# Fitting a nanobody to a threonine-rich surface

The target, a DUF2218 domain-containing protein from Micromonosporaceae, poses a problem of mixed chemistry. Its strands present small, polar threonines among aliphatic and charged side chains, beside a loop containing valines, glycine and aspartates. A binder must cover nonpolar patches without leaving buried polar groups unpaired.

Target sequence: MPTTTATVRTDRPERYIKQLVSHMGRKIPAELATDGTGTLRFPTGGRVTLTPTDGALILLADATDAAGLAAAEDVVARHLIRFAAHEQLTVTWRPVGVDADAEDPR

Starting nanobody: QVQLVETGGGLVQAGGSLRLSCATSGFFSPINLYGWYRQAPGKERELVASILLSGTSSYADSVKGRFTISRDNAKNTISLEMNSLKPDDTAVYYCNIYNLLRQRQSNWGQGTQVTVSS

Co-folded model of the target and the binder:
């Protein structure tokens, strides 16, 4: 199961989650939990979980295959960038896996 | 620093079941992805199952429908229930915490050996 994450620095994580869930909910299953967490389920087999934190929006994407993962990543990133055109958000996806690249610098 | 201790491994026949447990020293957090990994000899460590604080879980294709990850907030434990075990599931199993904000894994514990005989 390919899984990636992106940490989007913003002072408005809850706003963007609500906006994205509301917008996508017209087309795909989308949920907003009482703790502010959002979940999007893509018909191509991808799922994106959106978690608000102080100063950041955390995205976690997983999918049945690499193509579904890439599709979900692209849709979410494009929408966030568009919604935050005035804020110049950056969305960079990084893998979460057993071969983590967290090599400890000496 | 999170202290991770894996338990519950052992020897089991194919088709059998085991439950692994991982005690953490901290409360569950929305910035963490809690996961079970496994490593067979000569192979890379792979993510087998993961769970968020929300309860949202994800599984490797090789274990879907057979393994279930869960968490117990009161005990600060993460469990992996493994059913319909196959010889290919033989590995050392590790729990680990991936900090989604810092994008870093916690230190690895010693793990717990699971051996599935044919």
């Amino acid at each position: 199961m390919p899984t990636t994450t992106a940490t989007v620095r913003t002072d408005r994580p809850e706003r963007y989650i609500k906006q994205l869930v509301s917008h996508m909910g017209r087309k795909i299953p989308a949920e907003l939990a009482t703790d502010g967490t959002g979940t999007l389920r893509f018909p191509t087999g991808g799922r994106v979980t959106l978690t608000p934190t102080d100063g950041a929006l955390i995205l976690l994407a997983d999918a049945t295959d690499a193509a579904g993962l890439a599709a979900a990543e692209d849709v979410v990133a494009r929408h966030l960038i568009r919604f935050a055109a005035h804020e110049q958000l950056t969305v960079t996806w990084r893998p979460v896996g057993v071969d983590a690249d967290a090599e400890d610098p000496r | 620093q999170v202290q991770l201790v894996e338990t519950g491994g052992g020897l089991v026949q194919a088709g059998g079941s085991l439950r692994l447990s991982c005690a953490t020293s901290g409360f569950f957090s929305p910035i963490n992805l809690y996961g079970w990994y496994r490593q067979a000899p000569g192979k890379e460590r792979e993510l087998v199952a993961s769970i968020l604080l929300s309860g949202t879980s994800s599984y490797a294709d090789s274990v879907k429908g057979r393994f279930t990850i869960s968490r117990d907030n009161a005990k600060n434990t993460i469990s992996l229930e493994m059913n319909s075990l196959k010889p290919d599931d033989t590995a050392v199993y590790y729990c680990n915490i991936y900090n989604l904000l810092r994008q870093r894994q916690s230190n690895w514990g010693q793990g717990t050996q699971v051996t599935v005989s044919s």

All structures and binding effects here come from computation, not measurement. Numbering is sequential along each chain. Replacements are always in the binder, and each mutant is compared with the parent sequence, the best design so far.

## Mutant 1

For Pro30 to Thr with Leu33 to Thr, the predicted change in binding is a large decrease. No reliable pose emerges. In CDR1, Pro30 grazed target Thr51 and Leu33 packed against target Leu60, a nonpolar contact threonine may struggle to keep.

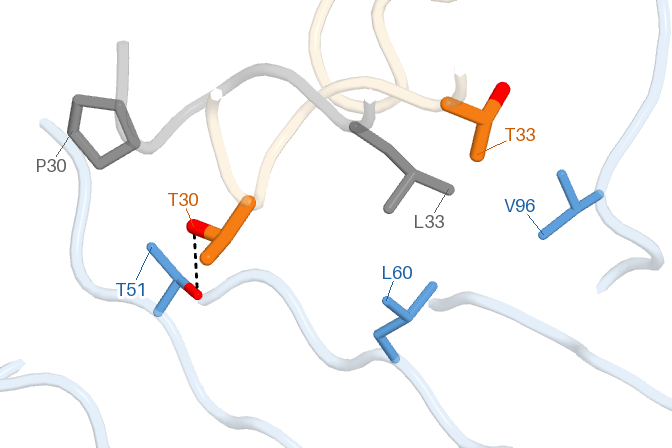
Leu33 to Thr and Pro30 to Thr near target Thr51, Leu60 and Val96, with old side chains gray, new ones orange and target residues blue. These views use one predicted model apiece and draw its polar contacts as dashes; only those that persist from model to model count as bonds in the text.

## Mutant 2

With Ile31 to Phe, Tyr59 to His and Leu101 to Arg, predicted affinity falls far below the parent's. The pose becomes uncertain. Ile31 rested on target Ile58, where a ring may be too bulky; the other replaced residues only brushed the target.

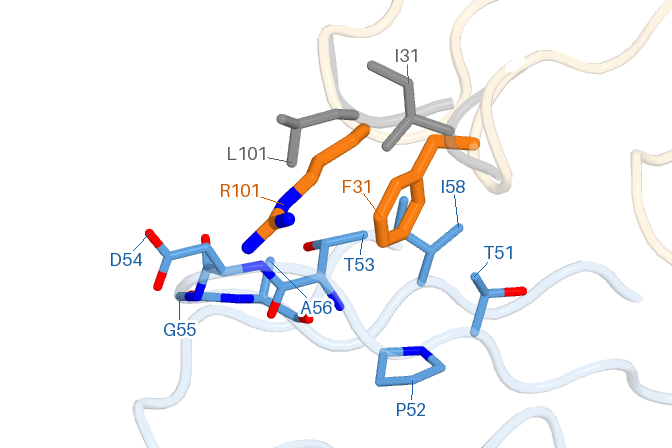
Leu101 to Arg and Ile31 to Phe, overlaid on the parent's pose near target Thr53 and Ile58.

## Mutant 3

Combining Ile31 to Phe, Leu100 to Ile and Leu101 to Phe is predicted to be strongly detrimental. Again there is no dependable pose. Leu100, in CDR3, packed on target Thr5 and Ile58 and made a backbone hydrogen bond with Thr7. Branching nearer the backbone could disturb this, although the recurring Phe31 is also suspect.

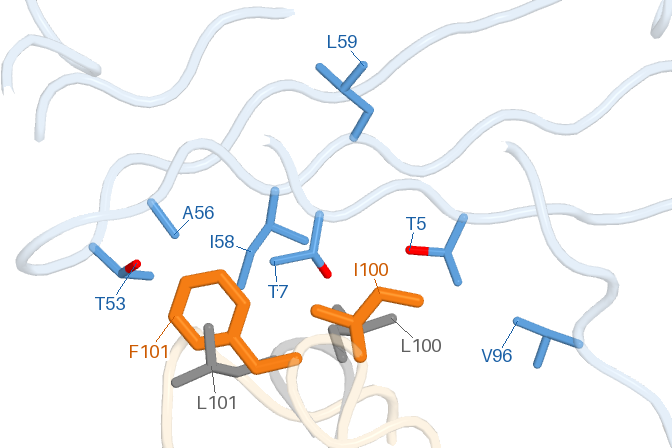
Leu100 to Ile and Leu101 to Phe, overlaid on the parent's pose near target Thr5, Thr7 and Ile58.

## Mutant 4

Introduce Thr56 to Ile, Ser58 to Arg and Gln105 to Leu, and you get a large improvement in predicted binding. In CDR2, Arg58 reaches where serine hardly touched, forming a salt bridge with target Asp62 and a hydrogen bond with Thr49, despite the like charge of target Arg47 nearby. Ile56 remains peripheral.

In CDR3, Leu105 trades packing on target Ala100 for Gly97 and Asp99, adding a backbone hydrogen bond with Asp99. These gains plausibly outweigh Leu33's lost packing on target Leu60. This becomes the parent sequence.

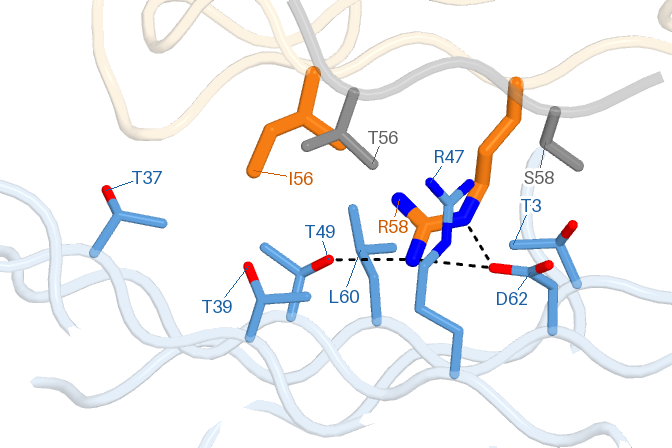
Ser58 to Arg and Thr56 to Ile beside target Arg47, Thr49 and Asp62.

## Mutant 5

For Pro30 to Tyr, Ile31 to Leu and Ile56 to Thr, the computed change is a steep drop in binding. No pose is convincing. Pro30 and Ile31 both sat against target Thr53, and Ile31 also against Ile58, so reshaping them may spoil that fit.

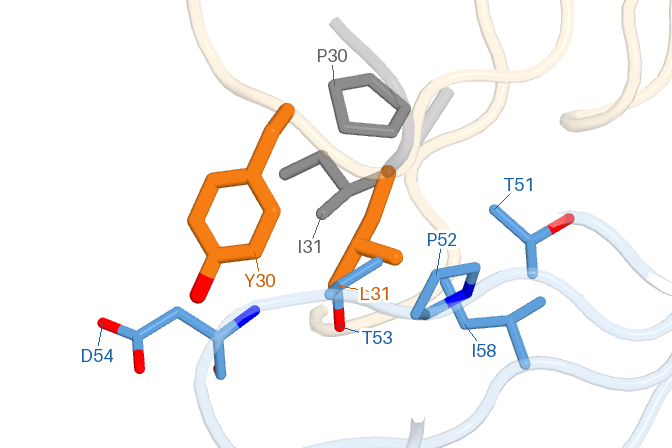
Ile31 to Leu and Pro30 to Tyr, overlaid on the parent's pose near target Thr53 and Ile58.

## Mutant 6

Tyr98 to Leu with Leu100 to Tyr leaves predicted affinity far below the parent's. The pose is unresolved. Tyr98 lay on target Val96 and Gly97 and hydrogen-bonded to the Val98 backbone, which leucine's side chain cannot do. Tyr100 may also crowd target Ile58.

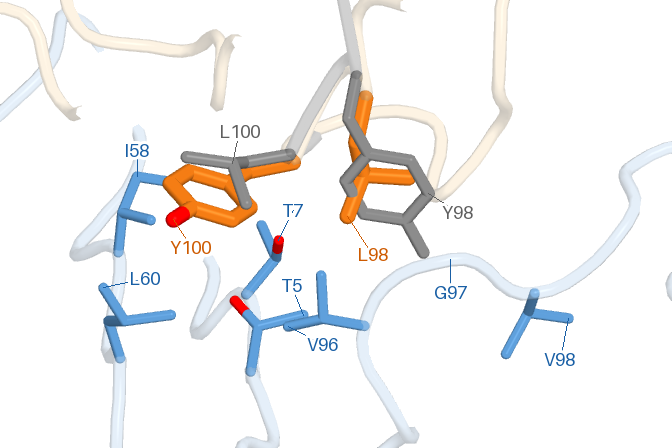
Leu100 to Tyr and Tyr98 to Leu near target Ile58, Val96, Gly97 and Val98.

## Mutant 7

The variant carrying Leu33 to Asp, Arg58 to Asn and Tyr59 to Phe is predicted to be very harmful. It has no trustworthy pose. Asparagine cannot reproduce the salt bridge with target Asp62, and Asp33 would put charge near nonpolar target Leu60 and Val96.

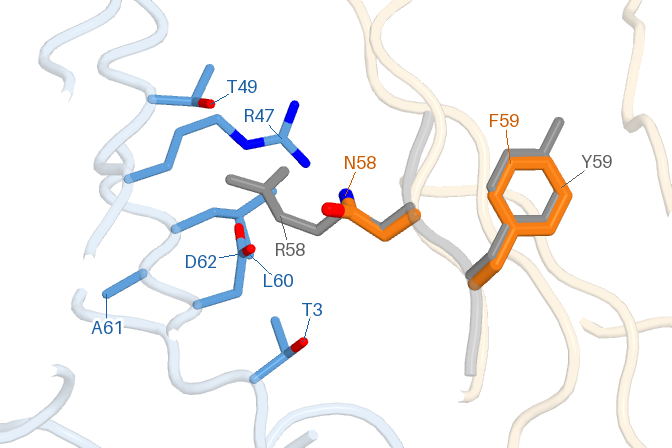
Arg58 to Asn and Tyr59 to Phe, overlaid on the parent's pose near target Thr49 and Asp62.

## Mutant 8

Make Ser54 to Leu and Leu105 to Val, and predicted binding declines sharply. Leu54 gains packing on target Asp35 and Thr37 but offers their polar groups no partner. The shorter Val105 loses the backbone hydrogen bond with target Asp99 and only skims the loop. New contacts elsewhere apparently do not compensate.

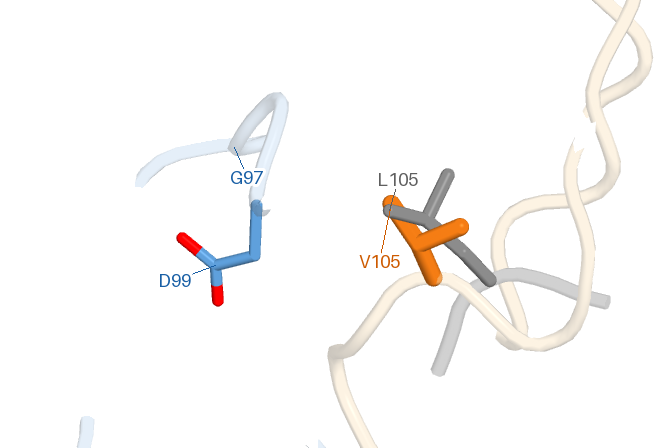
Leu105 to Val beside target Gly97 and Asp99.

## Mutant 9

For Ser54 to Gln with Leu105 to Phe, the predicted change is a decrease in binding. Gln54 gains a hydrogen bond with target Thr37, but Phe105 loses leucine's hold on target Asp99. With valine and phenylalanine both making poorer contact, shape seems to matter beyond hydrophobicity.

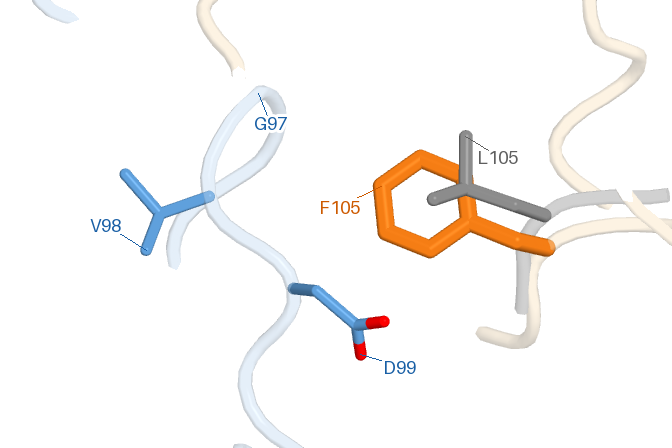
Leu105 to Phe beside target Gly97, Val98 and Asp99.

## Mutant 10

With Arg58 to Tyr and Leu100 to Gln, modelled affinity drops far below the parent's. Tyr58 packs broadly and still hydrogen-bonds to target Thr49, but cannot form the Asp62 salt bridge. Gln100 keeps its backbone bond with target Thr7 while pressing a polar amide against Ile58 and Leu60. Either could be costly.

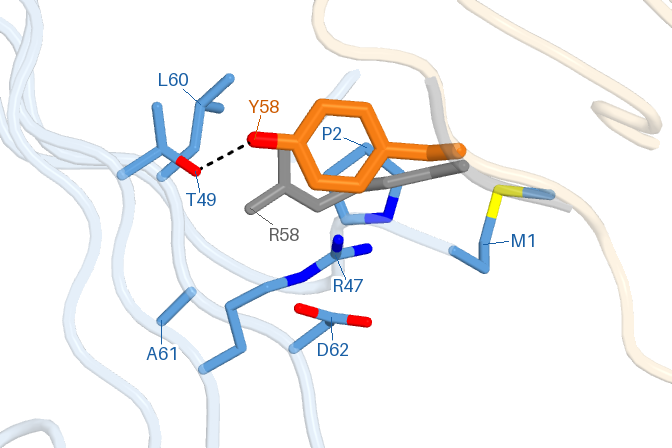
Arg58 to Tyr among target Met1, Arg47, Thr49 and Asp62.

## Mutant 11

Gln103 to Tyr with Arg104 to Val is predicted to be detrimental. Tyr103 gains hydrogen bonds with target Thr7 but loses those with Arg94 and the Ala100 backbone. Val104 gives up arginine's light contact near target Asp99. Hold on the loop may matter more than the new bonds.

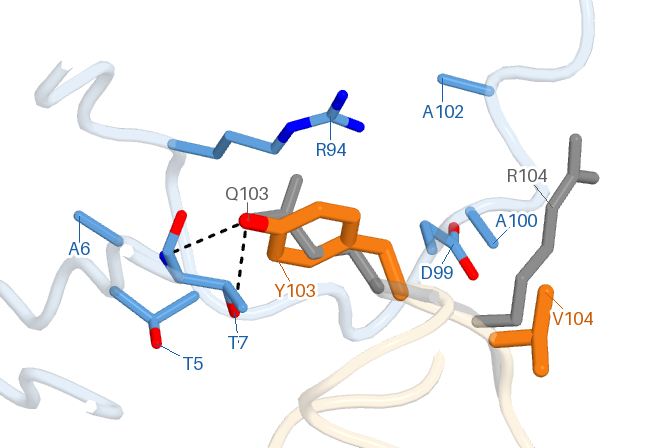
Gln103 to Tyr and Arg104 to Val near target Thr7, Arg94 and Ala100.

## Mutant 12

Introduce Tyr98 to Glu and Arg104 to Ala, and predicted binding declines steeply. Glu98 forms a salt bridge with target Arg94 and hydrogen-bonds to the Gly97 backbone, but the ring's packing and its bond to target Val98 disappear. Ala104 makes no lasting contact. A salt bridge seems a poor substitute for the ring here.

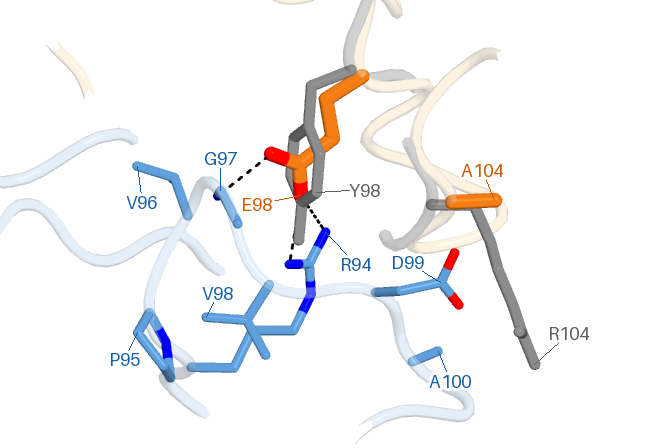
Tyr98 to Glu and Arg104 to Ala near target Arg94, Val96 and Gly97.

## Mutant 13

For Pro30 to Arg with Leu53 to Phe, the predicted change is an increase in binding. Arg30 exchanges proline's packing on target Thr53 for hydrogen bonds to the backbone of Asp35 and Pro52; carbonyl oxygens suit its long, donor-rich side chain. Binder position 53 has no steady contact before or after, so arginine is the likelier contributor. This mutant becomes the parent sequence.

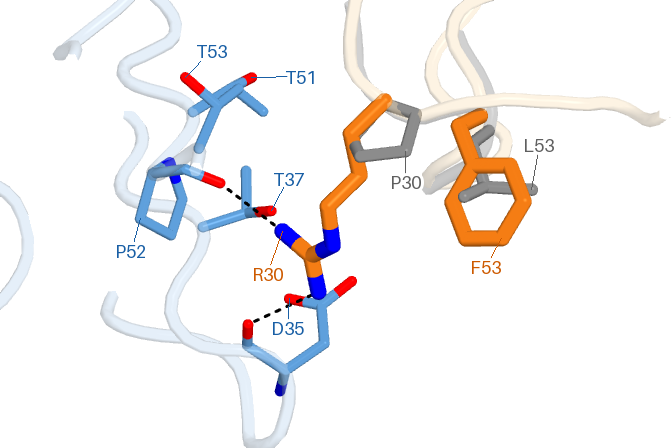
Pro30 to Arg and Leu53 to Phe near target Asp35, Pro52 and Thr53.

## Mutant 14

With Arg30 to Leu, Ser54 to Arg and Leu105 to Tyr, predicted affinity falls far below the parent's. Arg54 gains a salt bridge with target Asp35 and a hydrogen bond with Thr37. However, Leu30 loses arginine's bonds to the target backbone, Tyr105 exchanges contact with target Asp99 for a bond to Gly97, and binder Tyr98 loosens. The losses probably dominate.

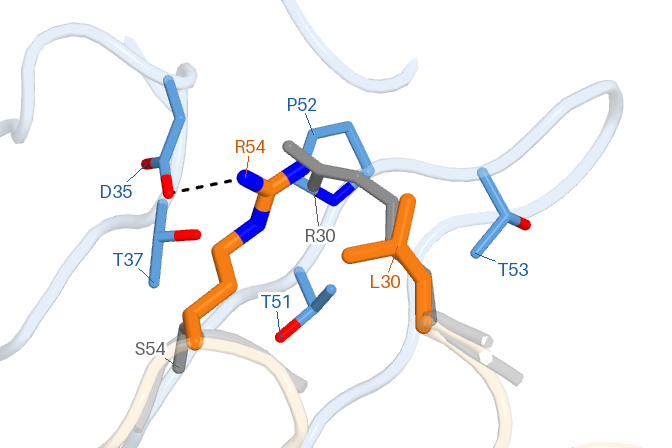
Arg30 to Leu and Ser54 to Arg near target Asp35, Thr37 and Pro52.

## Mutant 15

The Arg58 to Gln, Tyr59 to Ile and Tyr98 to Thr variant is predicted to be unfavorable. Gln58 hydrogen-bonds to target Thr3 but forfeits the Asp62 salt bridge, while Thr98 retains only packing on target Val96. Both losses could contribute. Ile59, like tyrosine, just grazes target Met1.

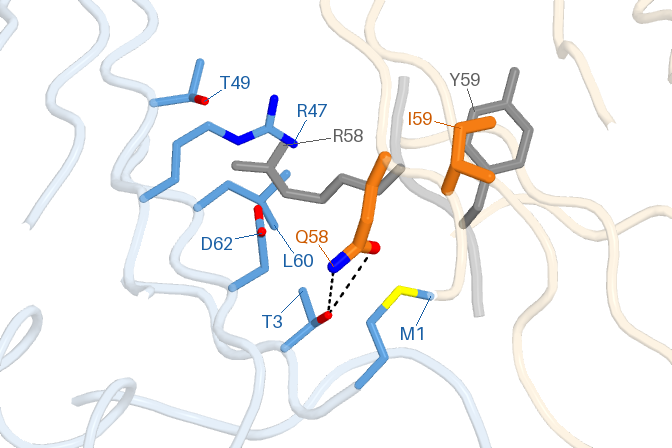
Arg58 to Gln and Tyr59 to Ile near target Met1, Thr3 and Asp62.

## Mutant 16

Make Phe28 to Leu, Ile31 to Val and Ser54 to Asn, and predicted binding improves. Asn54 hydrogen-bonds to target Asp35 and Thr37, which serine only brushed. Val31 keeps packing on target Thr53 and adds Ile58, while binder position 28 stays without steady contact. Elsewhere, Phe53 settles against target Asp35 and Gln103 loses packing on target Arg94. The replacements share the credit and are carried forward.

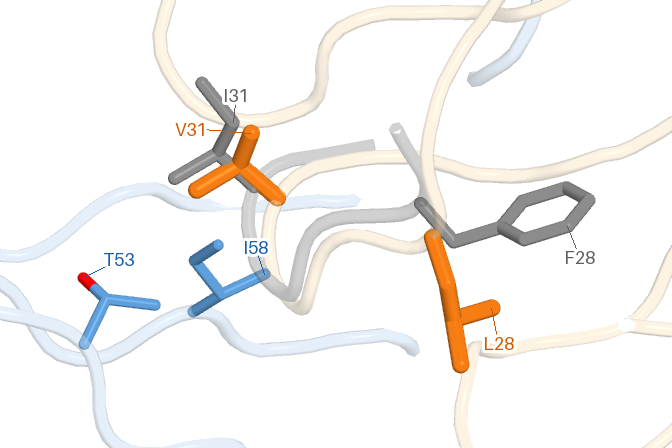
Ile31 to Val and Phe28 to Leu, with target Thr53 and Ile58.

## What the target asks for

Mutant 16 is the best design overall, with a confidently modelled interface and far better predicted binding than the start.

Final nanobody: QVQLVETGGGLVQAGGSLRLSCATSGFLSRVNLYGWYRQAPGKERELVASILFNGISRYADSVKGRFTISRDNAKNTISLEMNSLKPDDTAVYYCNIYNLLRQRLSNWGQGTQVTVSS

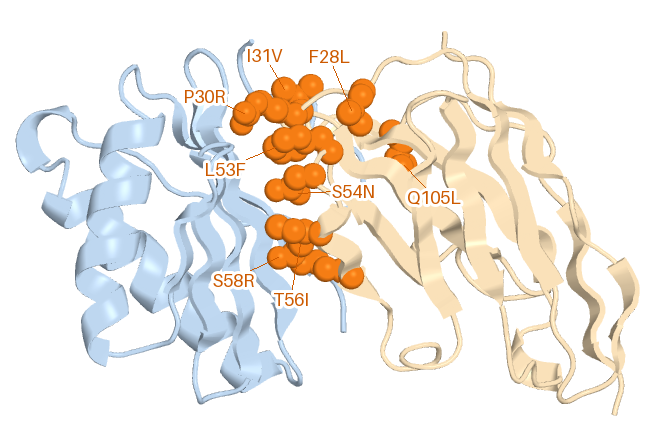
The final complex, with the target pale blue, the binder pale orange and side chains differing from the start as orange spheres.

Because replacements always came in groups, individual preferences remain inferences. On the strands, the predictions favor aliphatic packing against target Ile58 from the binder's Val31, Leu100 and Leu101, and against target Leu60 from Leu52. Around this, they favor well-placed hydrogen-bond donors: Arg58 for target Asp62 and Thr49, Arg30 for the target backbone at Asp35 and Pro52, and the compact Asn54 for target Asp35 and Thr37.

Along the target's Val96 to Ala100 loop, they favor Tyr98's combination of ring and hydroxyl, Leu105's shape, and Gln103 pairing backbone to backbone with Ala100.

They argue against rings at binder positions 31, 100 and 105, polar replacements for Leu33 or Leu100, and giving up Arg58 or Tyr98. A new salt bridge or hydrogen bond is not enough in itself: several mutants gain one while losing established contacts, and their predicted binding falls.